# Mutations in a minibinder against a bacterial RanBP2-type domain-containing protein

Target sequence: MKLIYTHENKLLVENARNLLQMEGIETVMKNEFSSGAAGDLAPLDTWPELWLVDEIQLEKANALLEKMAEQAEGNDWRCNNCQEVNGAAFEVCWSCGSPA

Starting minibinder sequence: DSSLEDLFEKAEINREAVREELKEYVKESDDVIEENGSSEAKEELLEKIDESQSYINNQIEKIDDPKERIKLVIRYNNSFIEPVLKKIKKKQ

Here is the predicted structure of the unmutated complex.
């Protein structure tokens, strides 16, 4: 097995697991109970980890995770209708549905 | 397909866990919220977290393709968690 994803927030690691499972990629999650509330109280070696079971799928798994990261990359944007801040991956406001 | 239905349920459980964790953090984050000196600021943030869930639920209901529903939930989780955590951490 090979480590392919880790984050201090276990919910993002679980989100990555769900993404890979949707594409037929089997993974194992480790240290899933080590993260607390948001903050810097989780040392790096206790972060939740996502491990790829079949290393033949490594390129496919990495490509999917890179695409997910690219969708979250970019500048946050503020909705002109309701002033709510949206992550770059939203094409419409998550609060009111107004287009970007 | 029942395997996609199971995955959608897992993604929804993850979305619910995101909501609950953020609400608990807001309730326990006295320093971040209490700096304003207002319990109303806590209540407004809790309401926004709930309102975002209502909006995304409506969007999910409009999607017929199970795989597209799962993608929307995954994108919502990824795009919602980071901005909220950044806002809270800046107050620390």
């Amino acid at each position: 097995m090979k480590l392919i994803y880790t984050h201090e927030n276990k919910l993002l690691v679980e989100n990555a697991r769900n993404l890979l499972q949707m594409e037929g990629i089997e993974t194992v999650m480790k240290n899933e109970f080590s993260s607390g509330a948001a903050g810097d109280l989780a040392p790096l070696d206790t972060w939740p980890e996502l491990w790829l079971v079949d290393e033949i799928q490594l390129e496919k798994a990495n490509a999917l995770l890179e695409k997910m990261a690219e969708q979250a990359e970019g500048n946050d944007w503020r909705c002109n209708n309701c002033q709510e801040v949206n992550g770059a991956a939203f094409e419409v406001c998550w609060s009111c549905g107004s287009p970007a | 397909d029942s395997s996609l239905e199971d995955l959608f349920e897992k993604a929804e459980i993850n979305r619910e866990a995101v909501r609950e964790e953020l609400k608990e953090y807001v309730k326990e984050s006295d320093d971040v919220i209490e700096e304003n000196g207002s319990s109303e600021a806590k209540e407004e943030l809790l309401e926004k977290i709930d309102e975002s869930q209502s909006y995304i639920n409506n969007q999910i209901e409009k999607i017929d393709d199970p795989k597209e529903r799962i993608k929307l939930v995954i994108r919502y989780n990824n795009s919602f968690i980071e901005p909220v955590l950044k806002k809270i951490k800046k107050k620390q």

All structures and binding outcomes described here were computed, and none rests on an experimental measurement.

## Glu21Leu and Lys87Arg

In the starting design, the first parent, Glu21 on helix 1 rested against the target's Leu11, while Lys87 on helix 3 grazed its Glu84. Substituting leucine and arginine was predicted to diminish binding, and the parent was retained. The mutant had no reliable pose, and neither mutation could be blamed individually.

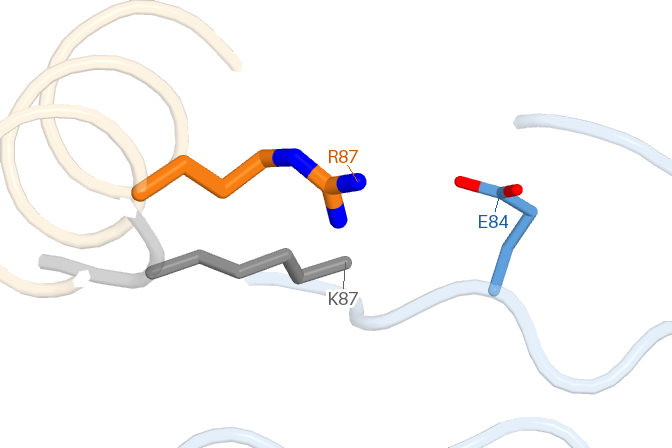
Lys87Arg beside target Glu84, with the old side chain gray, the new one orange and target residues blue. Here and below, any dashes link polar atoms that lie close in one sampled model; the text goes by what most predictions agree on, which may be fewer bonds.

## Leu7Phe and Arg75Met

The binder's Leu7 lay against Asn18, Gln21 and Met22 on a target helix, and its Arg75 against target Ala89. The double mutation was predicted to be severely damaging and was discarded. No dependable complex emerged; either the bulkier ring or the lost charge might have been responsible.

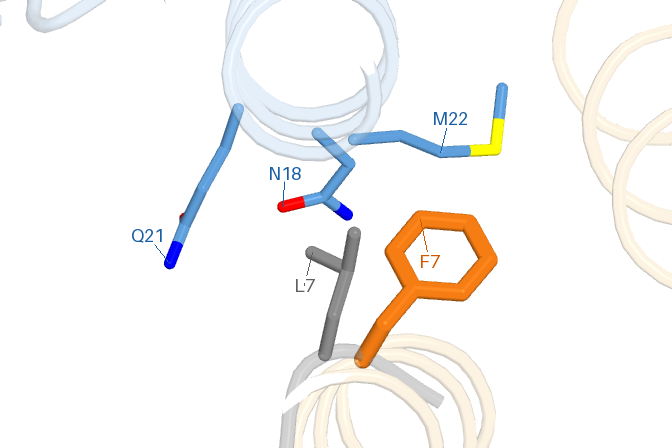
Leu7Phe, overlaid on the parent's pose, with target Asn18, Gln21 and Met22.

## Asn14Gln

Asn14, on the binder's first helix, formed a hydrogen bond with the backbone of target Leu11. Lengthening it to glutamine was expected to hurt, so asparagine stayed. The mutant's placement was uncertain, but an extra methylene could have carried the amide past its partner.

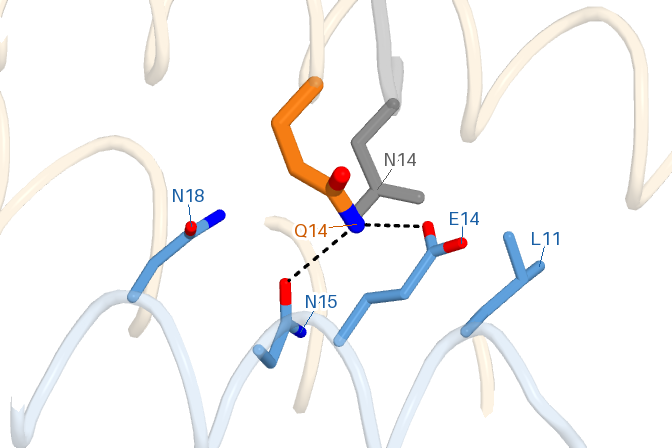
Asn14Gln near target Leu11, Glu14, Asn15 and Asn18.

## Glu21Gln

This mutation neutralized the binder glutamate lying against target Leu11 while preserving its shape. It was predicted to boost binding, and the mutant became the parent. Gln21 kept the Leu11 contact, added one with target Gly39 and hydrogen-bonded to target Asn9. An amide probably suited this partly nonpolar spot because it is easier to shield from water than a carboxylate.

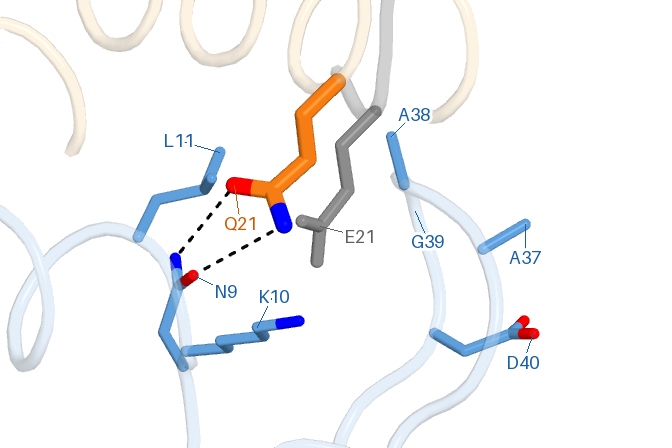
Glu21Gln among target Asn9, Leu11 and Gly39.

## Phe80Met

The parent's Phe80, on helix 3, sat against the target's aromatic Phe90 and Trp94. Methionine was predicted to be tolerated, with essentially unchanged binding, and was not adopted. It touched only Phe90, and binder Ser52, Tyr55 and Arg75 lost contacts with target Trp94, Gly97 and Ala89, respectively. The contacts did not explain why these losses cost so little.

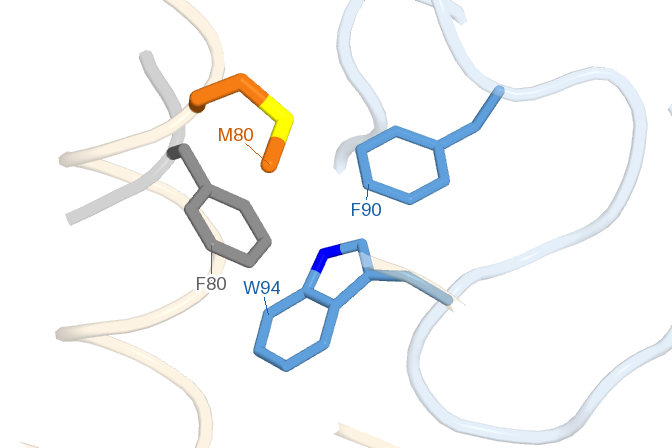
Phe80Met with target Phe90 and Trp94.

## Asn78Glu

Asn78 on the binder's third helix leaned on target Met68. Glutamate here was expected to hurt badly and was rejected. No convincing pose was found, possibly because a longer, negatively charged side chain fitted poorly beside the nonpolar methionine.

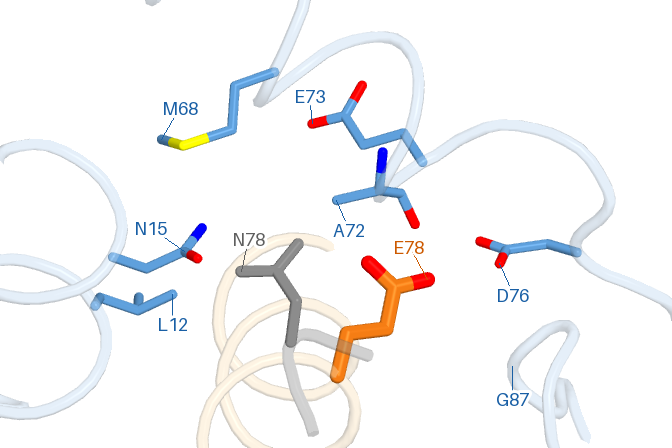
Asn78Glu near target Leu12, Asn15, Met68 and Ala72.

## Asn14Tyr

Tyrosine replaced the binder asparagine that bonded to the target's Leu11 backbone. Predicted binding diminished sharply, and the parent stood. As with glutamine, the complex could not be modelled reliably, which suggested that this site needed a short polar side chain.

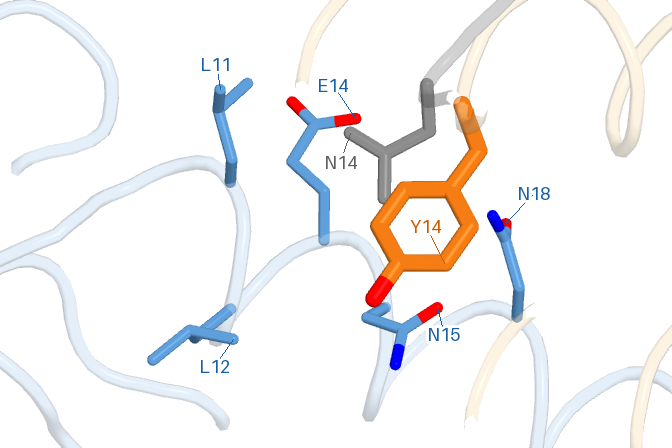
Asn14Tyr, overlaid on the parent's pose, with target Leu11, Glu14 and Asn15.

## Tyr25Phe and Gln59His

The binder's Tyr25, on helix 1, hydrogen-bonded to the backbone of target Gly39, and Gln59, on helix 2, brushed target Glu91 and Val92. Together the mutations were predicted to be highly damaging, and both were dropped. The mutant lacked a trustworthy pose. Removing the tyrosine hydroxyl was a plausible cause, although the histidine could also have contributed.

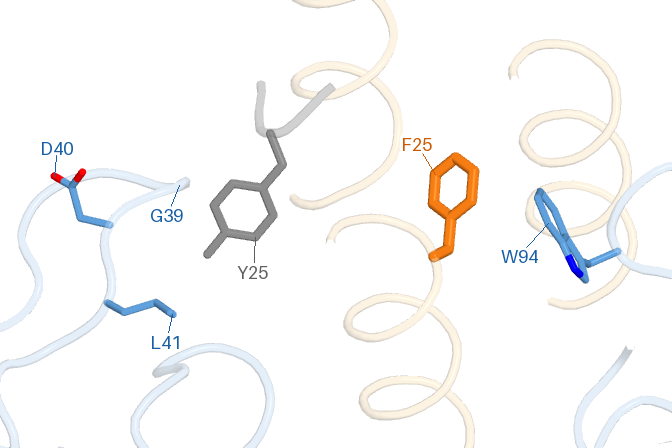
Tyr25Phe, overlaid on the parent's pose, with target Gly39, Asp40 and Leu41.

## Ala17Phe

Ala17 was among the helix 1 residues of the binder gathered around target Leu11. Enlarging it to phenylalanine was expected to hurt considerably, so alanine remained. No clear binding arrangement resulted, perhaps because a ring could not fit where a methyl group had already reached the target.

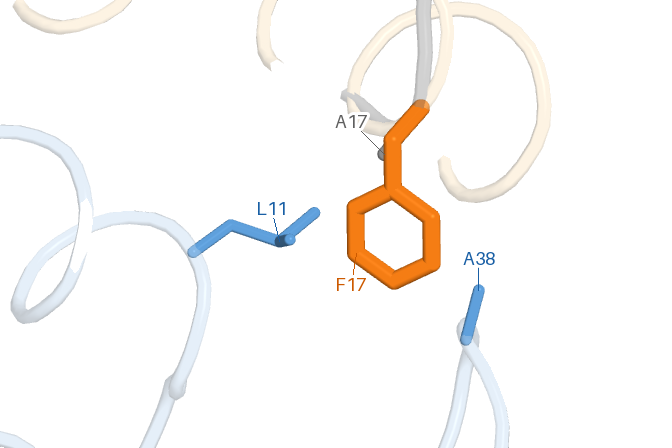
Ala17Phe, overlaid on the parent's pose, with target Leu11 and Ala38.

## Arg75Ala and Lys86Trp

In the parent, Arg75 touched target Ala89 and formed a salt bridge with target Glu91, whereas Lys86, also on helix 3, had no consistent partner. This pair was predicted to diminish binding greatly and was set aside. The pose was unresolved. Alanine could not have sustained the salt bridge, but its effect was inseparable from the tryptophan's.

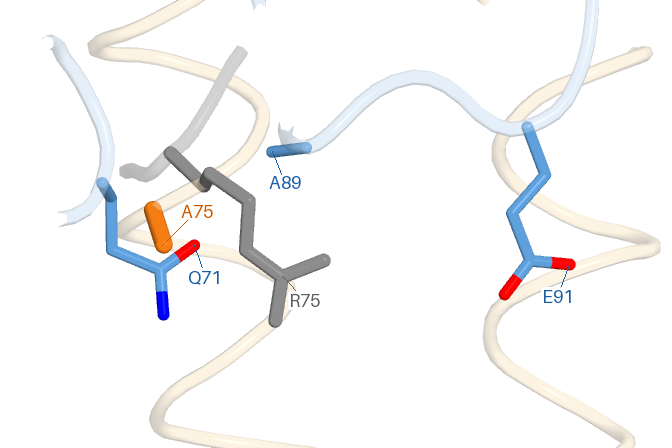
Arg75Ala with target Gln71, Ala89 and Glu91.

## Lys10Tyr and Tyr55Met

The binder's Lys10, on helix 1, skimmed target Asn18 and Gln21. Its Tyr55, on helix 2, lay against target Cys96 and Gly97 and hydrogen-bonded to the Cys96 backbone. The mutations were predicted to be damaging and were not kept. Tyr10 only grazed Asn18, which binder Leu7 no longer touched, while Met55 met target Val92 and Gly97 without the hydrogen bond. Either loss may have mattered.

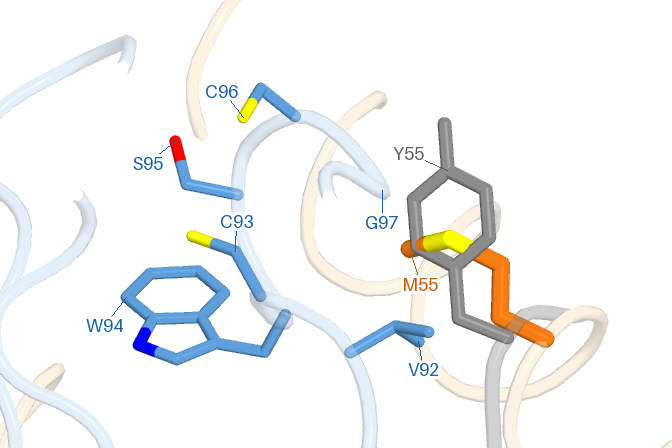
Tyr55Met beside target Val92, Cys96 and Gly97.

## Ser52Tyr and Arg75Lys

Ser52 on the binder's second helix touched target Trp94, and binder Arg75 engaged target Ala89 and Glu91. The combination was predicted to be advantageous and became the new parent. Tyr52 reached both Phe90 and Trp94 of the target, while Lys75 preserved the Glu91 salt bridge but left Ala89. Binder Tyr55 and Tyr76 lost contact with target Gly97 and Phe90, respectively. Broader aromatic packing may have outweighed these losses, though neither mutation was examined alone.

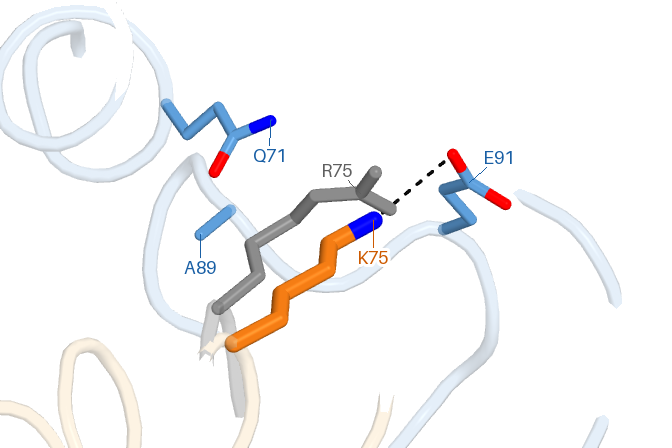
Arg75Lys with target Gln71, Ala89 and Glu91.

## Lys10Tyr and Ile81Met

The binder's Lys10 made only glancing contact with target Asn18 and Gln21, while Ile81, on helix 3, rested on target Leu12. Changing both was expected to hurt severely, and the parent was kept. No credible pose was obtained. Flexible methionine may have fitted Leu12 less well than branched isoleucine, but Lys10Tyr, now part of two unfavorable pairs, was also suspect.

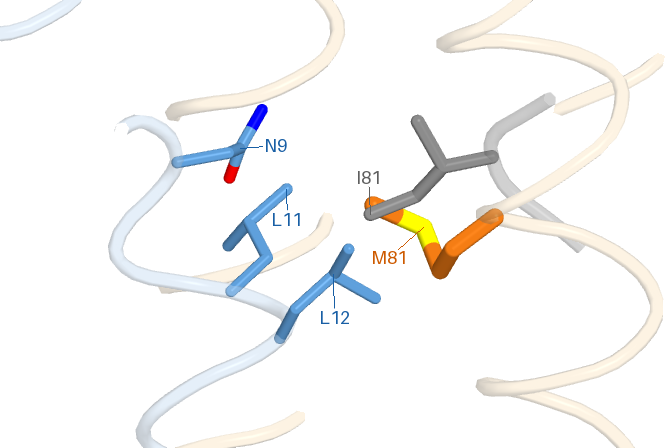
Ile81Met near target Asn9, Leu11 and Leu12.

## Lys48Asn and Asn78Ile

Lys48, on the binder's second helix, formed a salt bridge with target Glu84 and lay along target Trp94 and Ser95. Binder Asn78 touched target Met68 and, in this parent, hydrogen-bonded to its backbone. A steep fall in binding was predicted, and neither mutation was retained. Asn48 kept only Trp94, and Ile78 contacted Met68 and target Ala72 without the hydrogen bond. Salt bridges from binder Lys67 to target Glu23 and binder Lys87 to target Glu84 also vanished. The added nonpolar contact apparently could not offset these polar losses.

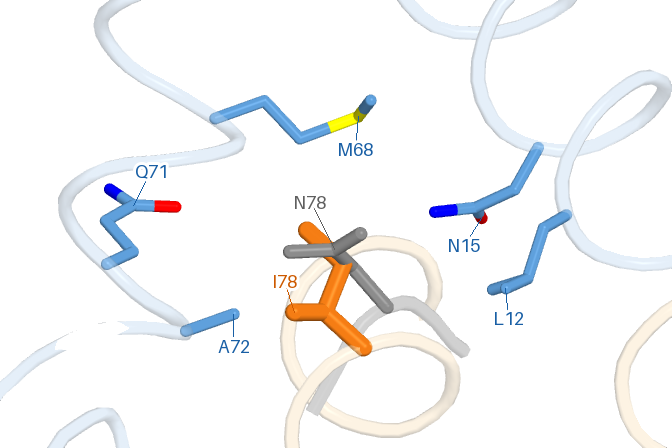
Asn78Ile with target Met68, Gln71 and Ala72.

## Gln21Glu and Asn78Ala

The parent's Gln21 bonded to target Asn9 and touched target Leu11, while its Asn78 held Met68 of the target through packing and a backbone hydrogen bond. This pair was predicted to diminish binding and was rejected. Glu21 kept both contacts, but Ala78 retained only the packing, and binder Ile74 stopped packing against target Asn15. Both the restored charge and the missing hydrogen bond may have contributed.

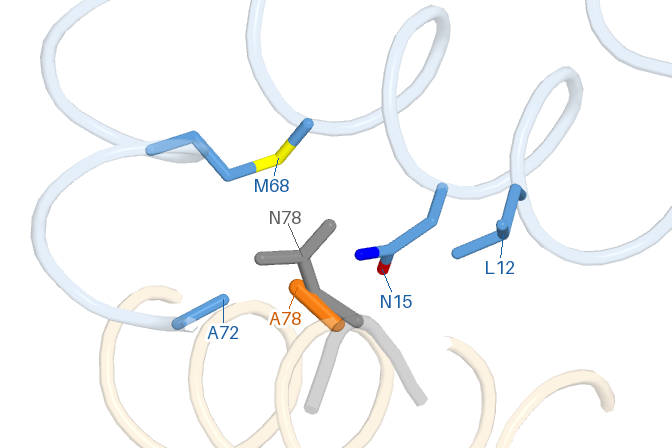
Asn78Ala with target Leu12, Asn15, Met68 and Ala72.

## Glu28Asp and Glu51Lys

The binder's Glu28, on helix 1, had no persistent target contact, and Glu51, on helix 2, scarcely reached target Ser95. These mutations were predicted to boost binding substantially, and both were carried forward. Asp28 remained without a partner, whereas Lys51 hydrogen-bonded to the Ser95 backbone. Binder Tyr52 gained a hydrogen bond to the target's Glu91 backbone and contact with its Val92, and binder Lys75 reached target Gln71. Lysine, which can donate a bond to a backbone carbonyl, seemed the likelier contributor, but no mutant isolated it.

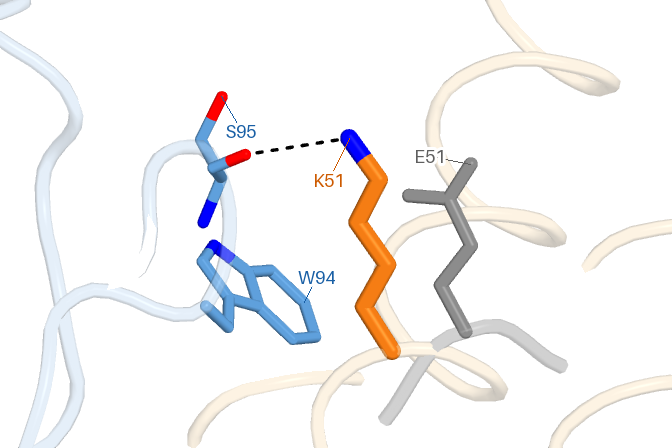
Glu51Lys beside target Trp94 and Ser95.

## The resulting design and the target's preferences

The best design combined Glu21Gln, Glu28Asp, Glu51Lys, Ser52Tyr and Arg75Lys. It had a confidently modelled interface and was predicted to bind far better than the starting design.

Final minibinder sequence: DSSLEDLFEKAEINREAVREQLKEYVKDSDDVIEENGSSEAKEELLEKIDKYQSYINNQIEKIDDPKERIKLVIKYNNSFIEPVLKKIKKKQ

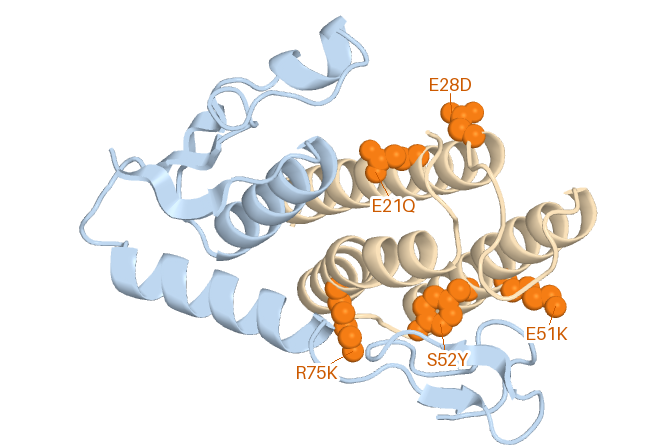
The whole final complex, with the target pale blue, the binder pale orange and side chains differing from the start shown as orange spheres.

Around target Leu11, the predictions favored a short polar residue at binder position 14, a small one at 17 and a neutral amide at 21. Binder Leu7, Ile74 and Ile81 supplied nonpolar packing along the same target helix, and binder Asn78 offered an amide to the target's Met68 backbone.

Over target Phe90 and Trp94, the preferred design placed aromatic rings at binder positions 52 and 80, although methionine was tolerated at 80. It also presented lysines at 48 and 87 to target Glu84, at 75 to target Glu91, at 67 to target Glu23 and at 51 to the target's Ser95 backbone.

The predictions argued most directly against enlarging binder residues 14 or 17 and against glutamate at 78. Less directly, because the evidence came from paired mutations, they discouraged removing the positive charges at 48 and 75 or the hydrogen-bonding groups of Tyr25, Tyr55 and Asn78.